Target, cytokinin riboside 5'-monophosphate phosphoribohydrolase from Legionella: MKTICVYLGANPGNNDSFKHAVIELAHEIVKLNLSLVYGGSSLGLMGLLATTVKARGGKAIGVITNYLIDKEKPLATLDKLYVVDSMQERKQLMQQLADFFVVVPGGLGTLEEAIDTCNAIKIGQINKKIGFINVDGFFDSLFQFINNCKACGFLAHEYFTPEINPSVKALLKSLM

Starting minibinder: MSSSSPSNTPAARRVRRALEEALDKYLAEHPEISPESRALMERLVDVYAADGVLDQSAEQTFRDIADVVRYVAREEAQ

Folding the sequences together gives this model.
Amino acid sequence: MKTICVYLGANPGNNDSFKHAVIELAHEIVKLNLSLVYGGSSLGLMGLLATTVKARGGKAIGVITNYLIDKEKPLATLDKLYVVDSMQERKQLMQQLADFFVVVPGGLGTLEEAIDTCNAIKIGQINKKIGFINVDGFFDSLFQFINNCKACGFLAHEYFTPEINPSVKALLKSLM
Amino acid sequence: MSSSSPSNTPAARRVRRALEEALDKYLAEHPEISPESRALMERLVDVYAADGVLDQSAEQTFRDIADVVRYVAREEAQ
């Protein structure tokens, strides 16, 4: 059984398109017999994703810091909850557990997790794929910045090729 | 107050009752619903109720539940 790590926001966002993408992702996770690893929260898009996976009989694993438990309110029905002491340990464990990574629109915490993983892949610390679900062009500016890094010589083209697609199914097909 | 099981707290029971009321209303309005779809709605209610906390109204939470169930039903019909 392969494990997908999903980075996404604790807030629901301001558009039904975000919820729809999360619902589709949860369905594909169960359909493809993937185990879910995520931040552990019961709130917002994180809660929608994991609740849907669990209700459909899938496996969901959370990784949270001890100091965020009260704020993020871990989902009670998780198959496993890892409690770690720092954000660095949280990211490291999520990266170790996962076979590949998917990023859903979210805030600065989601972006930080995604970029940390992108850099770990770029420097060869992990040899795994990452992809971005580009709901309504949400990640267009980020990918323009990455292209600027490449064009200006700060990022080698052949060492860093994260996937991006507005379609959940197409993205997962390219990562698997 | 404190429970050995999240699904048995007073807060979890209040959440369950609110979601079950929304479910009953939905089923009355959709008598054509399949047994499979109904069972999935009930499981979603169970998972949400186990936390004893909702970050939005029970009505909005149930709309999300219904969206999930409709999506799954469309996909499995193909």

All structures and effects on binding described here are computed, not measured.

## Candidate 1: L40V+Q60E

Binder L40, on helix 2, rests against target A55, while binder Q60, on helix 3, grazes target K19. The predicted effect is negative, and the starting design remains the current lead. V40 only brushes target R56, and E60 finds no lasting partner. Valine may be too short to cover A55, though neither substitution is tested alone.

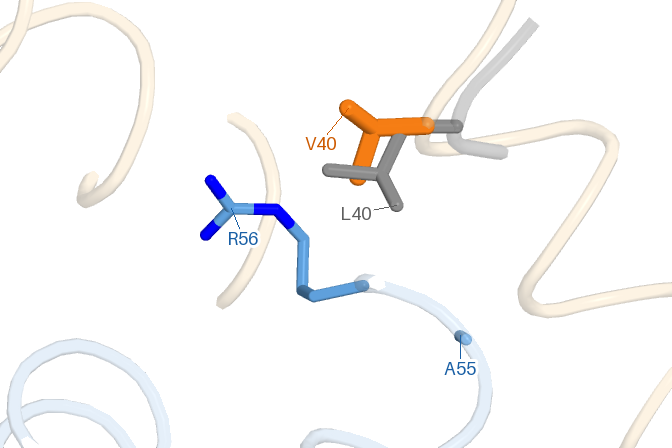
L40V beside target A55 and R56, with the old side chain gray, the new one orange and target residues blue. Dashes in these pictures mark polar contacts in a single prediction; the text goes by what most predictions agree on, which may be fewer bonds.

## Candidate 2: V47L

Binder V47, on helix 2, touches target T51, A55 and T77. Leucine has a positive predicted effect and enters the current lead. It keeps all three contacts and adds target K54. Its longer nonpolar side chain probably fills the space between the target's helix and loop more fully.

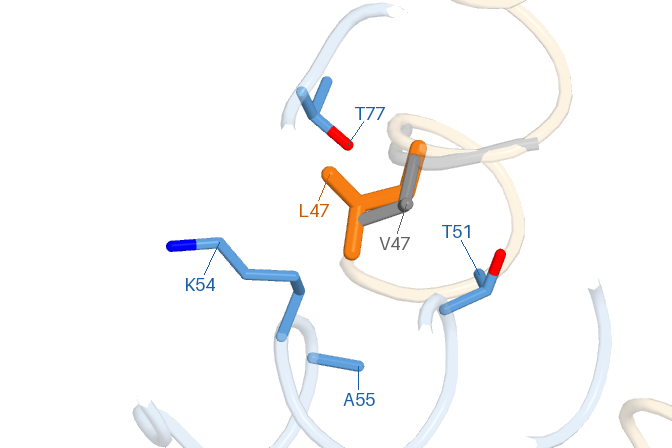
V47L among target T51, K54, A55 and T77.

## Candidate 3: V53E

Binder V53 sits in a loop, against target K73. The predicted effect is neutral, so valine stays. E53 forms a salt bridge with the same lysine, but the charge pair may only repay the lost packing and the cost of shedding water.

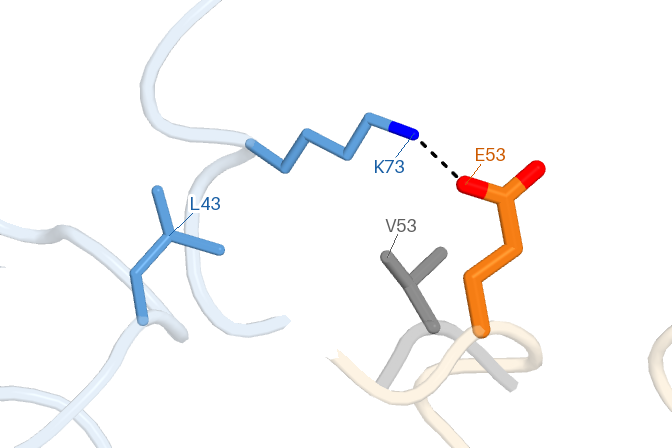
V53E near target L43 and K73.

## Candidate 4: L47Y+D55I

Binder L47 contacts target T51, K54, A55 and T77. In the binder's loop, D55 lies against target L43 and hydrogen-bonds to the backbone of target G44. The pair's predicted effect is strongly negative, and it is dropped. Y47 keeps the same neighbours, while I55 touches L43 and G44 without the hydrogen bond. Losing that bond is a plausible cost, as is fitting a bulky ring at 47.

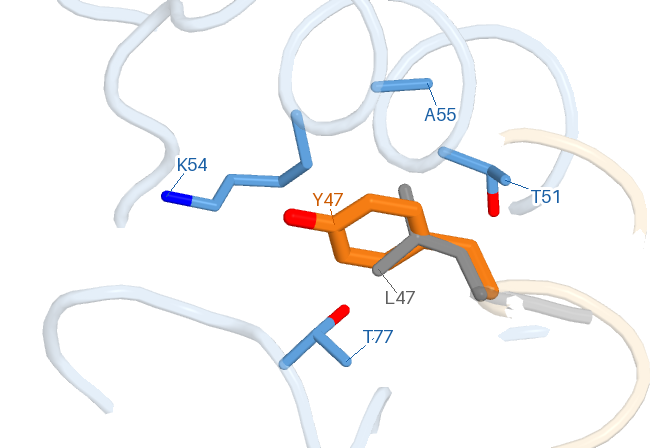
L47Y with target T51, K54, A55 and T77.

## Candidate 5: L47T+D55L

The same binder residues change: L47, which spans target T51, K54, A55 and T77, and D55, which meets target L43 and G44. The current lead holds, as the predicted effect is sharply negative. T47 reaches only T51, and L55 touches target P12 and L43 but has no side-chain oxygen to bond with G44. Both losses probably contribute.

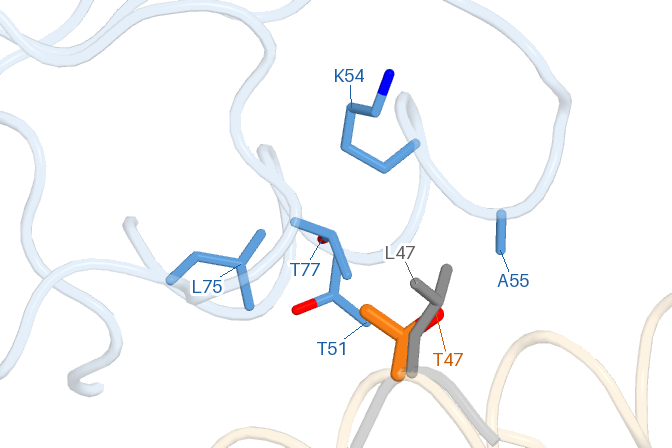
L47T with target T51, K54, A55, L75 and T77.

## Candidate 6: E76R

Binder E76, on helix 3, forms a salt bridge with target R56. Reversing its charge has a negative predicted effect, and glutamate stays. R76 makes no persistent contact, and binder V53 loses target K73. The likely cause is that an attraction to R56 gives way to repulsion.

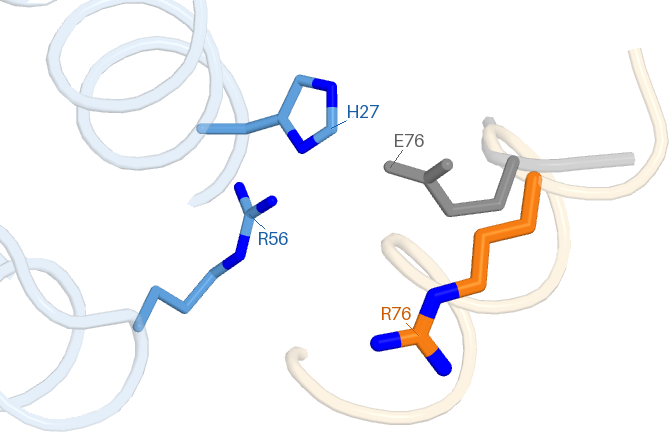
E76R near target H27 and R56.

## Candidate 7: M1Q+L44M

Binder M1, at the chain's start, has no regular contact with the target, while L44 on helix 2 touches target T51 and A55. The predicted effect is positive, and both substitutions join the current lead. Q1 remains unengaged, and M44 keeps A55 while trading T51 for target T52. Flexible methionine may follow this surface better, although the pairing leaves the credit unassigned.

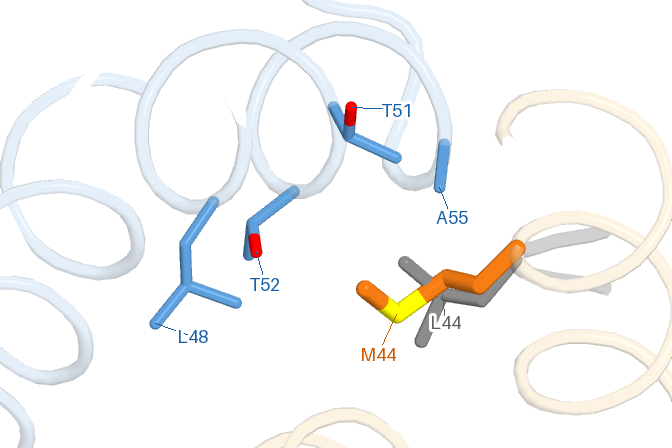
L44M with target L48, T51, T52 and A55.

## Candidate 8: V68Y+V72K

On helix 3, binder V68 contacts target I23 and T52, and binder V72 leans on target R56. A strongly negative predicted effect leaves both valines in place. Y68 adds hydrogen bonds to target H27 and R56, but K72 brings a positive charge close to R56. Binder E76 loses its salt bridge to R56, as does binder D67 to target K19. Repulsion and crowding may outweigh the new bonds.

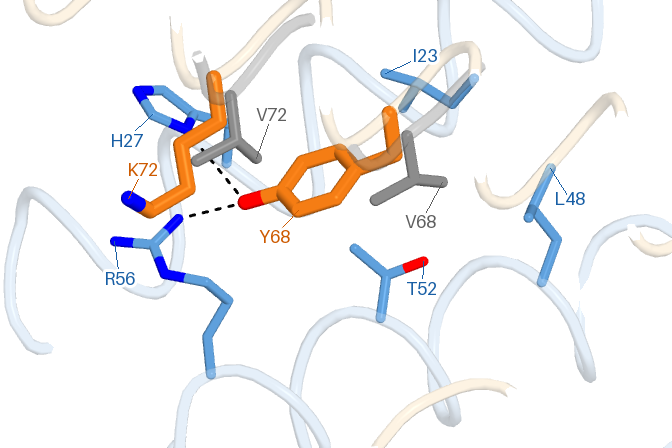
V68Y+V72K with target I23, H27, L48, T52 and R56.

## Candidate 9: R43A+E75L

Binder R43, on helix 2, touches target A55 and hydrogen-bonds to its backbone. Binder E75, on helix 3, contacts target H27 and pairs with K169, though it lies near the target's like-charged E28. The predicted effect is strongly negative, and neither substitution is kept. A43 still touches A55, and L75 meets target E24 and H27, but the hydrogen bond and salt bridge are gone. Relief from E28 apparently cannot compensate.

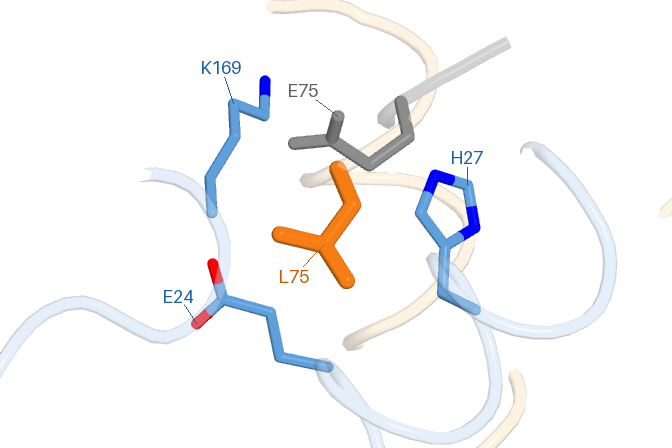
E75L with target E24, H27 and K169.

## Candidate 10: R43A+V68A

Alanine replaces binder R43, bonded to the backbone of target A55, and binder V68, seated on target I23 and T52. The current lead stands after a large negative predicted effect. A43 loses the bond, A68 retains only I23, and the salt bridge from binder D67 to target K19 disappears. Methyl groups seem too small to do the work of the original pair.

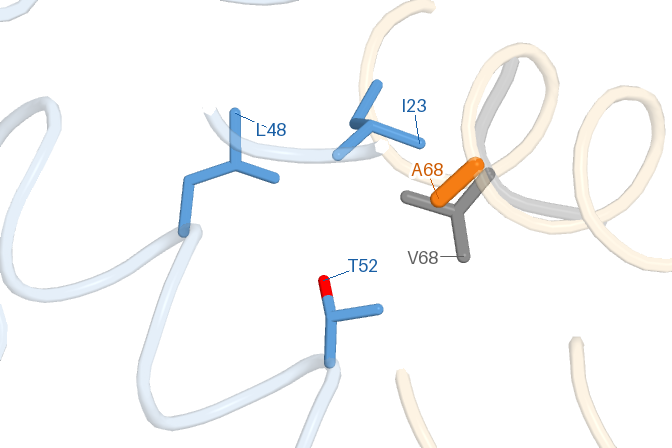
V68A with target I23, L48 and T52.

## Candidate 11: L47Q+Y48R

Binder L47 covers target T51, K54, A55 and T77, and its helix 2 neighbour Y48 also touches T51. Here the predicted effect is negative, so both originals stay. Q47 gives up T51 but hydrogen-bonds to the A55 backbone, while R48 keeps T51 and bonds to the backbone of target S42. These bonds may not repay the burial of polar groups on a patch suited to nonpolar packing.

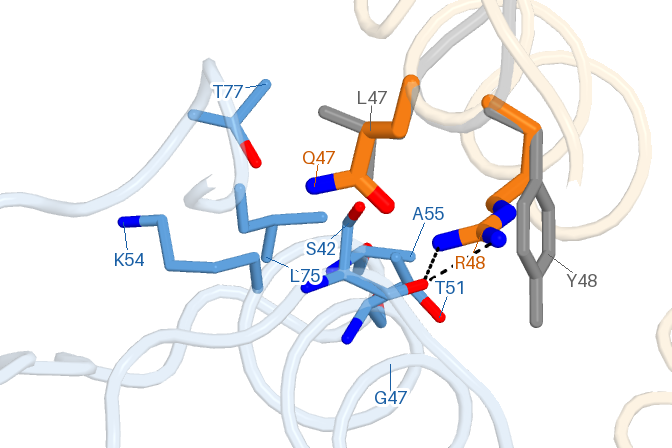
L47Q+Y48R with target residues including S42, T51, K54, A55 and T77.

## Candidate 12: M44L+L47Q

Binder M44, against target T52 and A55, reverts to leucine, and glutamine replaces binder L47 over target T51, K54, A55 and T77. The predicted effect is steeply negative, and the pair is discarded. L44 shifts from T52 back to T51, while Q47 keeps all of leucine's partners. The result fits a preference for methionine at 44 and a nonpolar group at 47, without separating the two.

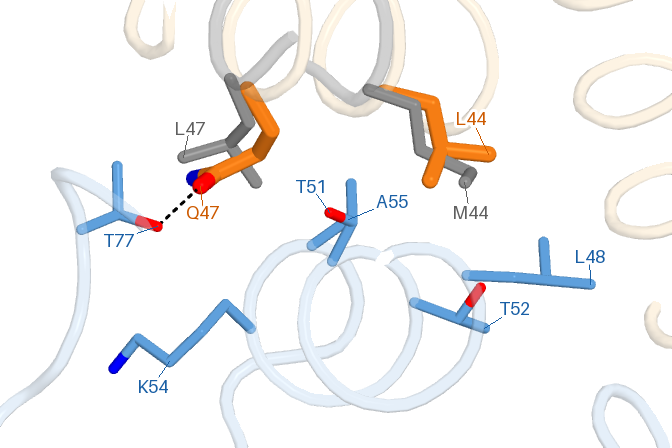
M44L+L47Q with target L48, T51, T52, K54, A55 and T77.

## Candidate 13: D51E+Y71L

Binder D51, on helix 2, touches target L75 and hydrogen-bonds to the backbone of target A76. Binder Y71, on helix 3, lies across target I23, E24 and H27. With a negative predicted effect, the candidate is set aside. Both new residues preserve those contacts, which therefore do not explain the result. Elsewhere, binder V53 and D67 lose their links to target K73 and K19, perhaps reflecting a shifted fit.

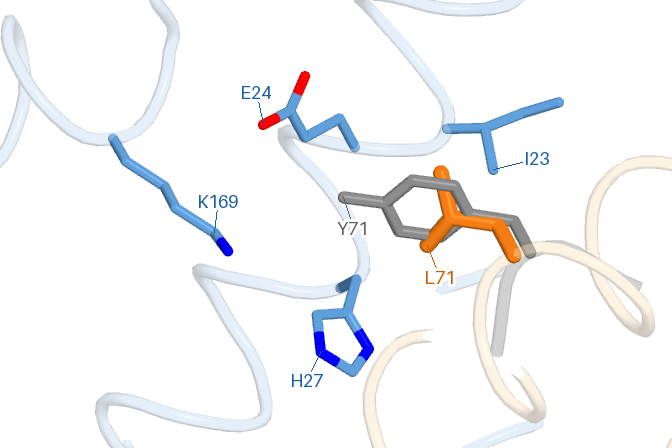
Y71L with target I23, E24, H27 and K169.

## Candidate 14: Y48T+D51F

Binder Y48 rests on target T51, and binder D51 engages target L75 and the A76 backbone. The predicted effect comes out negative, leaving the current lead unchanged. T48 scarcely reaches T51, and F51 spreads over target S42, G47 and L75 without the hydrogen bond. The ring's added packing probably falls short of what the two positions give up.

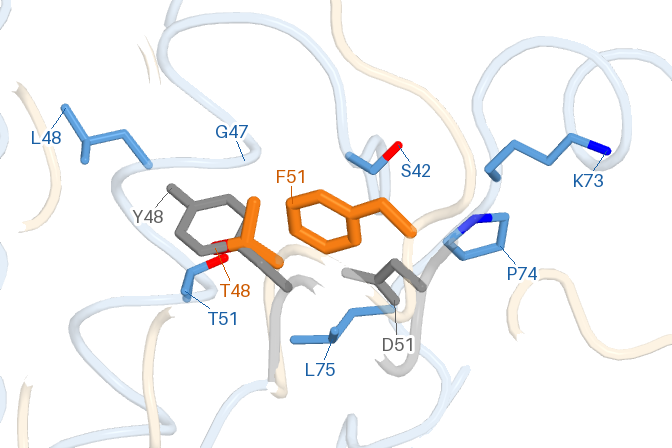
Y48T+D51F with target residues including S42, G47, T51 and L75.

## Candidate 15: M44Y+D55E

Binder M44 touches target T52 and A55, while binder D55 holds target L43 and the G44 backbone. The pair has a strongly negative predicted effect and is not carried forward. Y44 adds target T51 and a hydrogen bond to T52, and E55 keeps aspartate's contacts. However, binder V68 loses T52 and binder V53 loses target K73, suggesting that the larger side chains displace other parts of the interface.

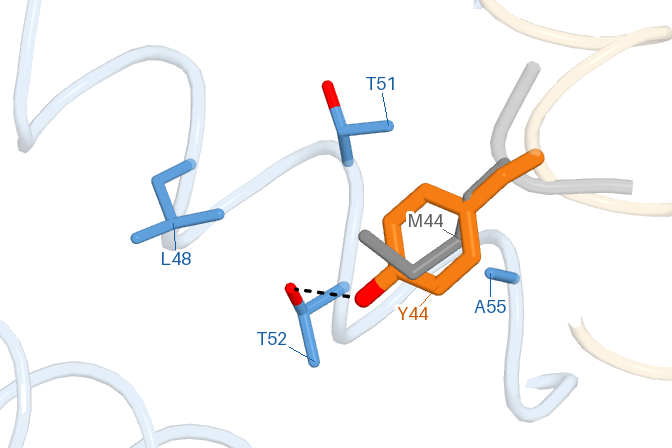
M44Y with target L48, T51, T52 and A55.

## Candidate 16: D67T

Binder D67, on helix 3, forms a salt bridge with target K19. The predicted effect is negligible, and aspartate stays. T67 settles against target I23, while binder Q56 gains a hydrogen bond to K19. Together these may offset the missing charge pair.

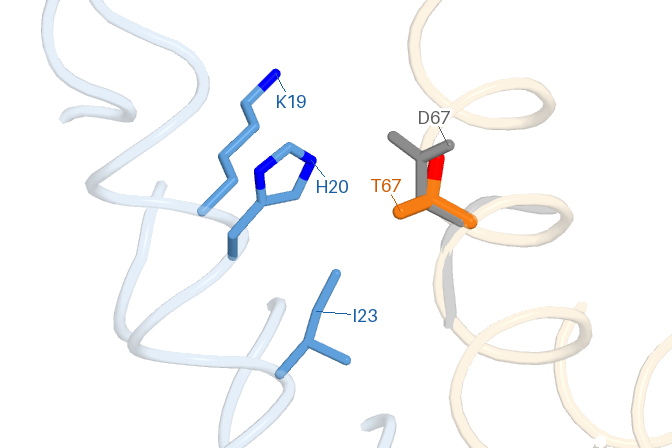
D67T with target K19, H20 and I23.

## Candidate 17: A12G+D46L

Neither binder A12, on helix 1, nor binder D46, on helix 2, consistently touches the target. The predicted effect is positive, making this the current lead. G12 and L46 also lack stable target contacts, but binder D64 now reaches target L48. An indirect change in the binder's shape or placement is possible, though the contacts do not establish a cause.

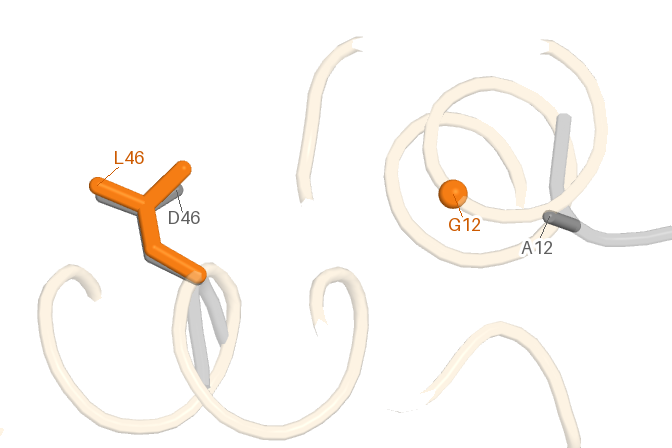
A12G+D46L, with no target residue near enough to draw.

## Final design

Candidate 17 is the best overall, carrying M1Q+A12G+L44M+D46L+V47L. Relative to the start, the predicted effect is strongly positive, and the interface is modelled with confidence.

Final sequence: QSSSSPSNTPAGRRVRRALEEALDKYLAEHPEISPESRALMERMVLLYAADGVLDQSAEQTFRDIADVVRYVAREEAQ

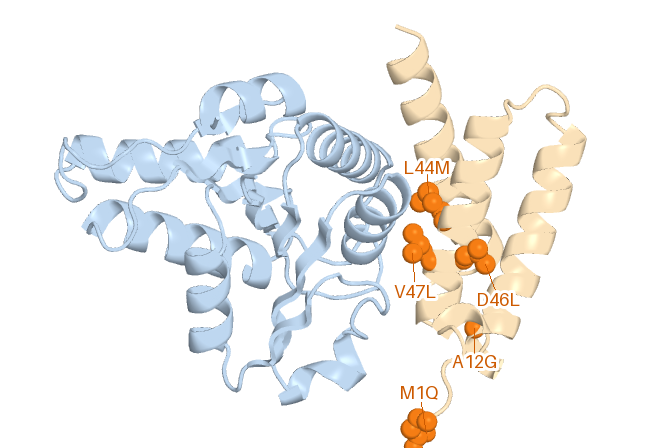
The final complex, with the target pale blue, the binder pale orange and side chains that differ from the start as orange spheres.

## What the predictions favor

On binder helix 2, the predictions favor medium-sized nonpolar side chains over target T51, T52, K54, A55 and T77. Leucine at 47 has the cleanest support, while methionine at 44 is supported only by paired substitutions. Binder L40 and Y48 flank them. On helix 3, the best design keeps compact V68 and V72 and aromatic Y71 against target I23, E24, H27, T52 and R56.

Around this packing, the favored designs retain hydrogen bonds from binder R43, D51 and D55 to the backbones of target A55, A76 and G44, respectively. Acidic residues face the target's basic ones: binder D64 and D67 at K19, and binder E75 at K169. Glutamate is also preferred to arginine at binder position 76, although its bridge to target R56 is not among the final contacts. Binder positions 53 and 67 tolerate an exchange between packing and a salt bridge.

The predictions argue against positive charge near target R56 and, on the binder, against tyrosine at 44, 47 or 68, polar residues at 47, shortened packing side chains and removal of the groups that bond to the target's backbone. Most of these warnings rest on paired substitutions, so they apply most firmly to the combinations tried. Extra hydrogen bonds alone do not ensure better predicted binding when existing packing or charge pairs are lost.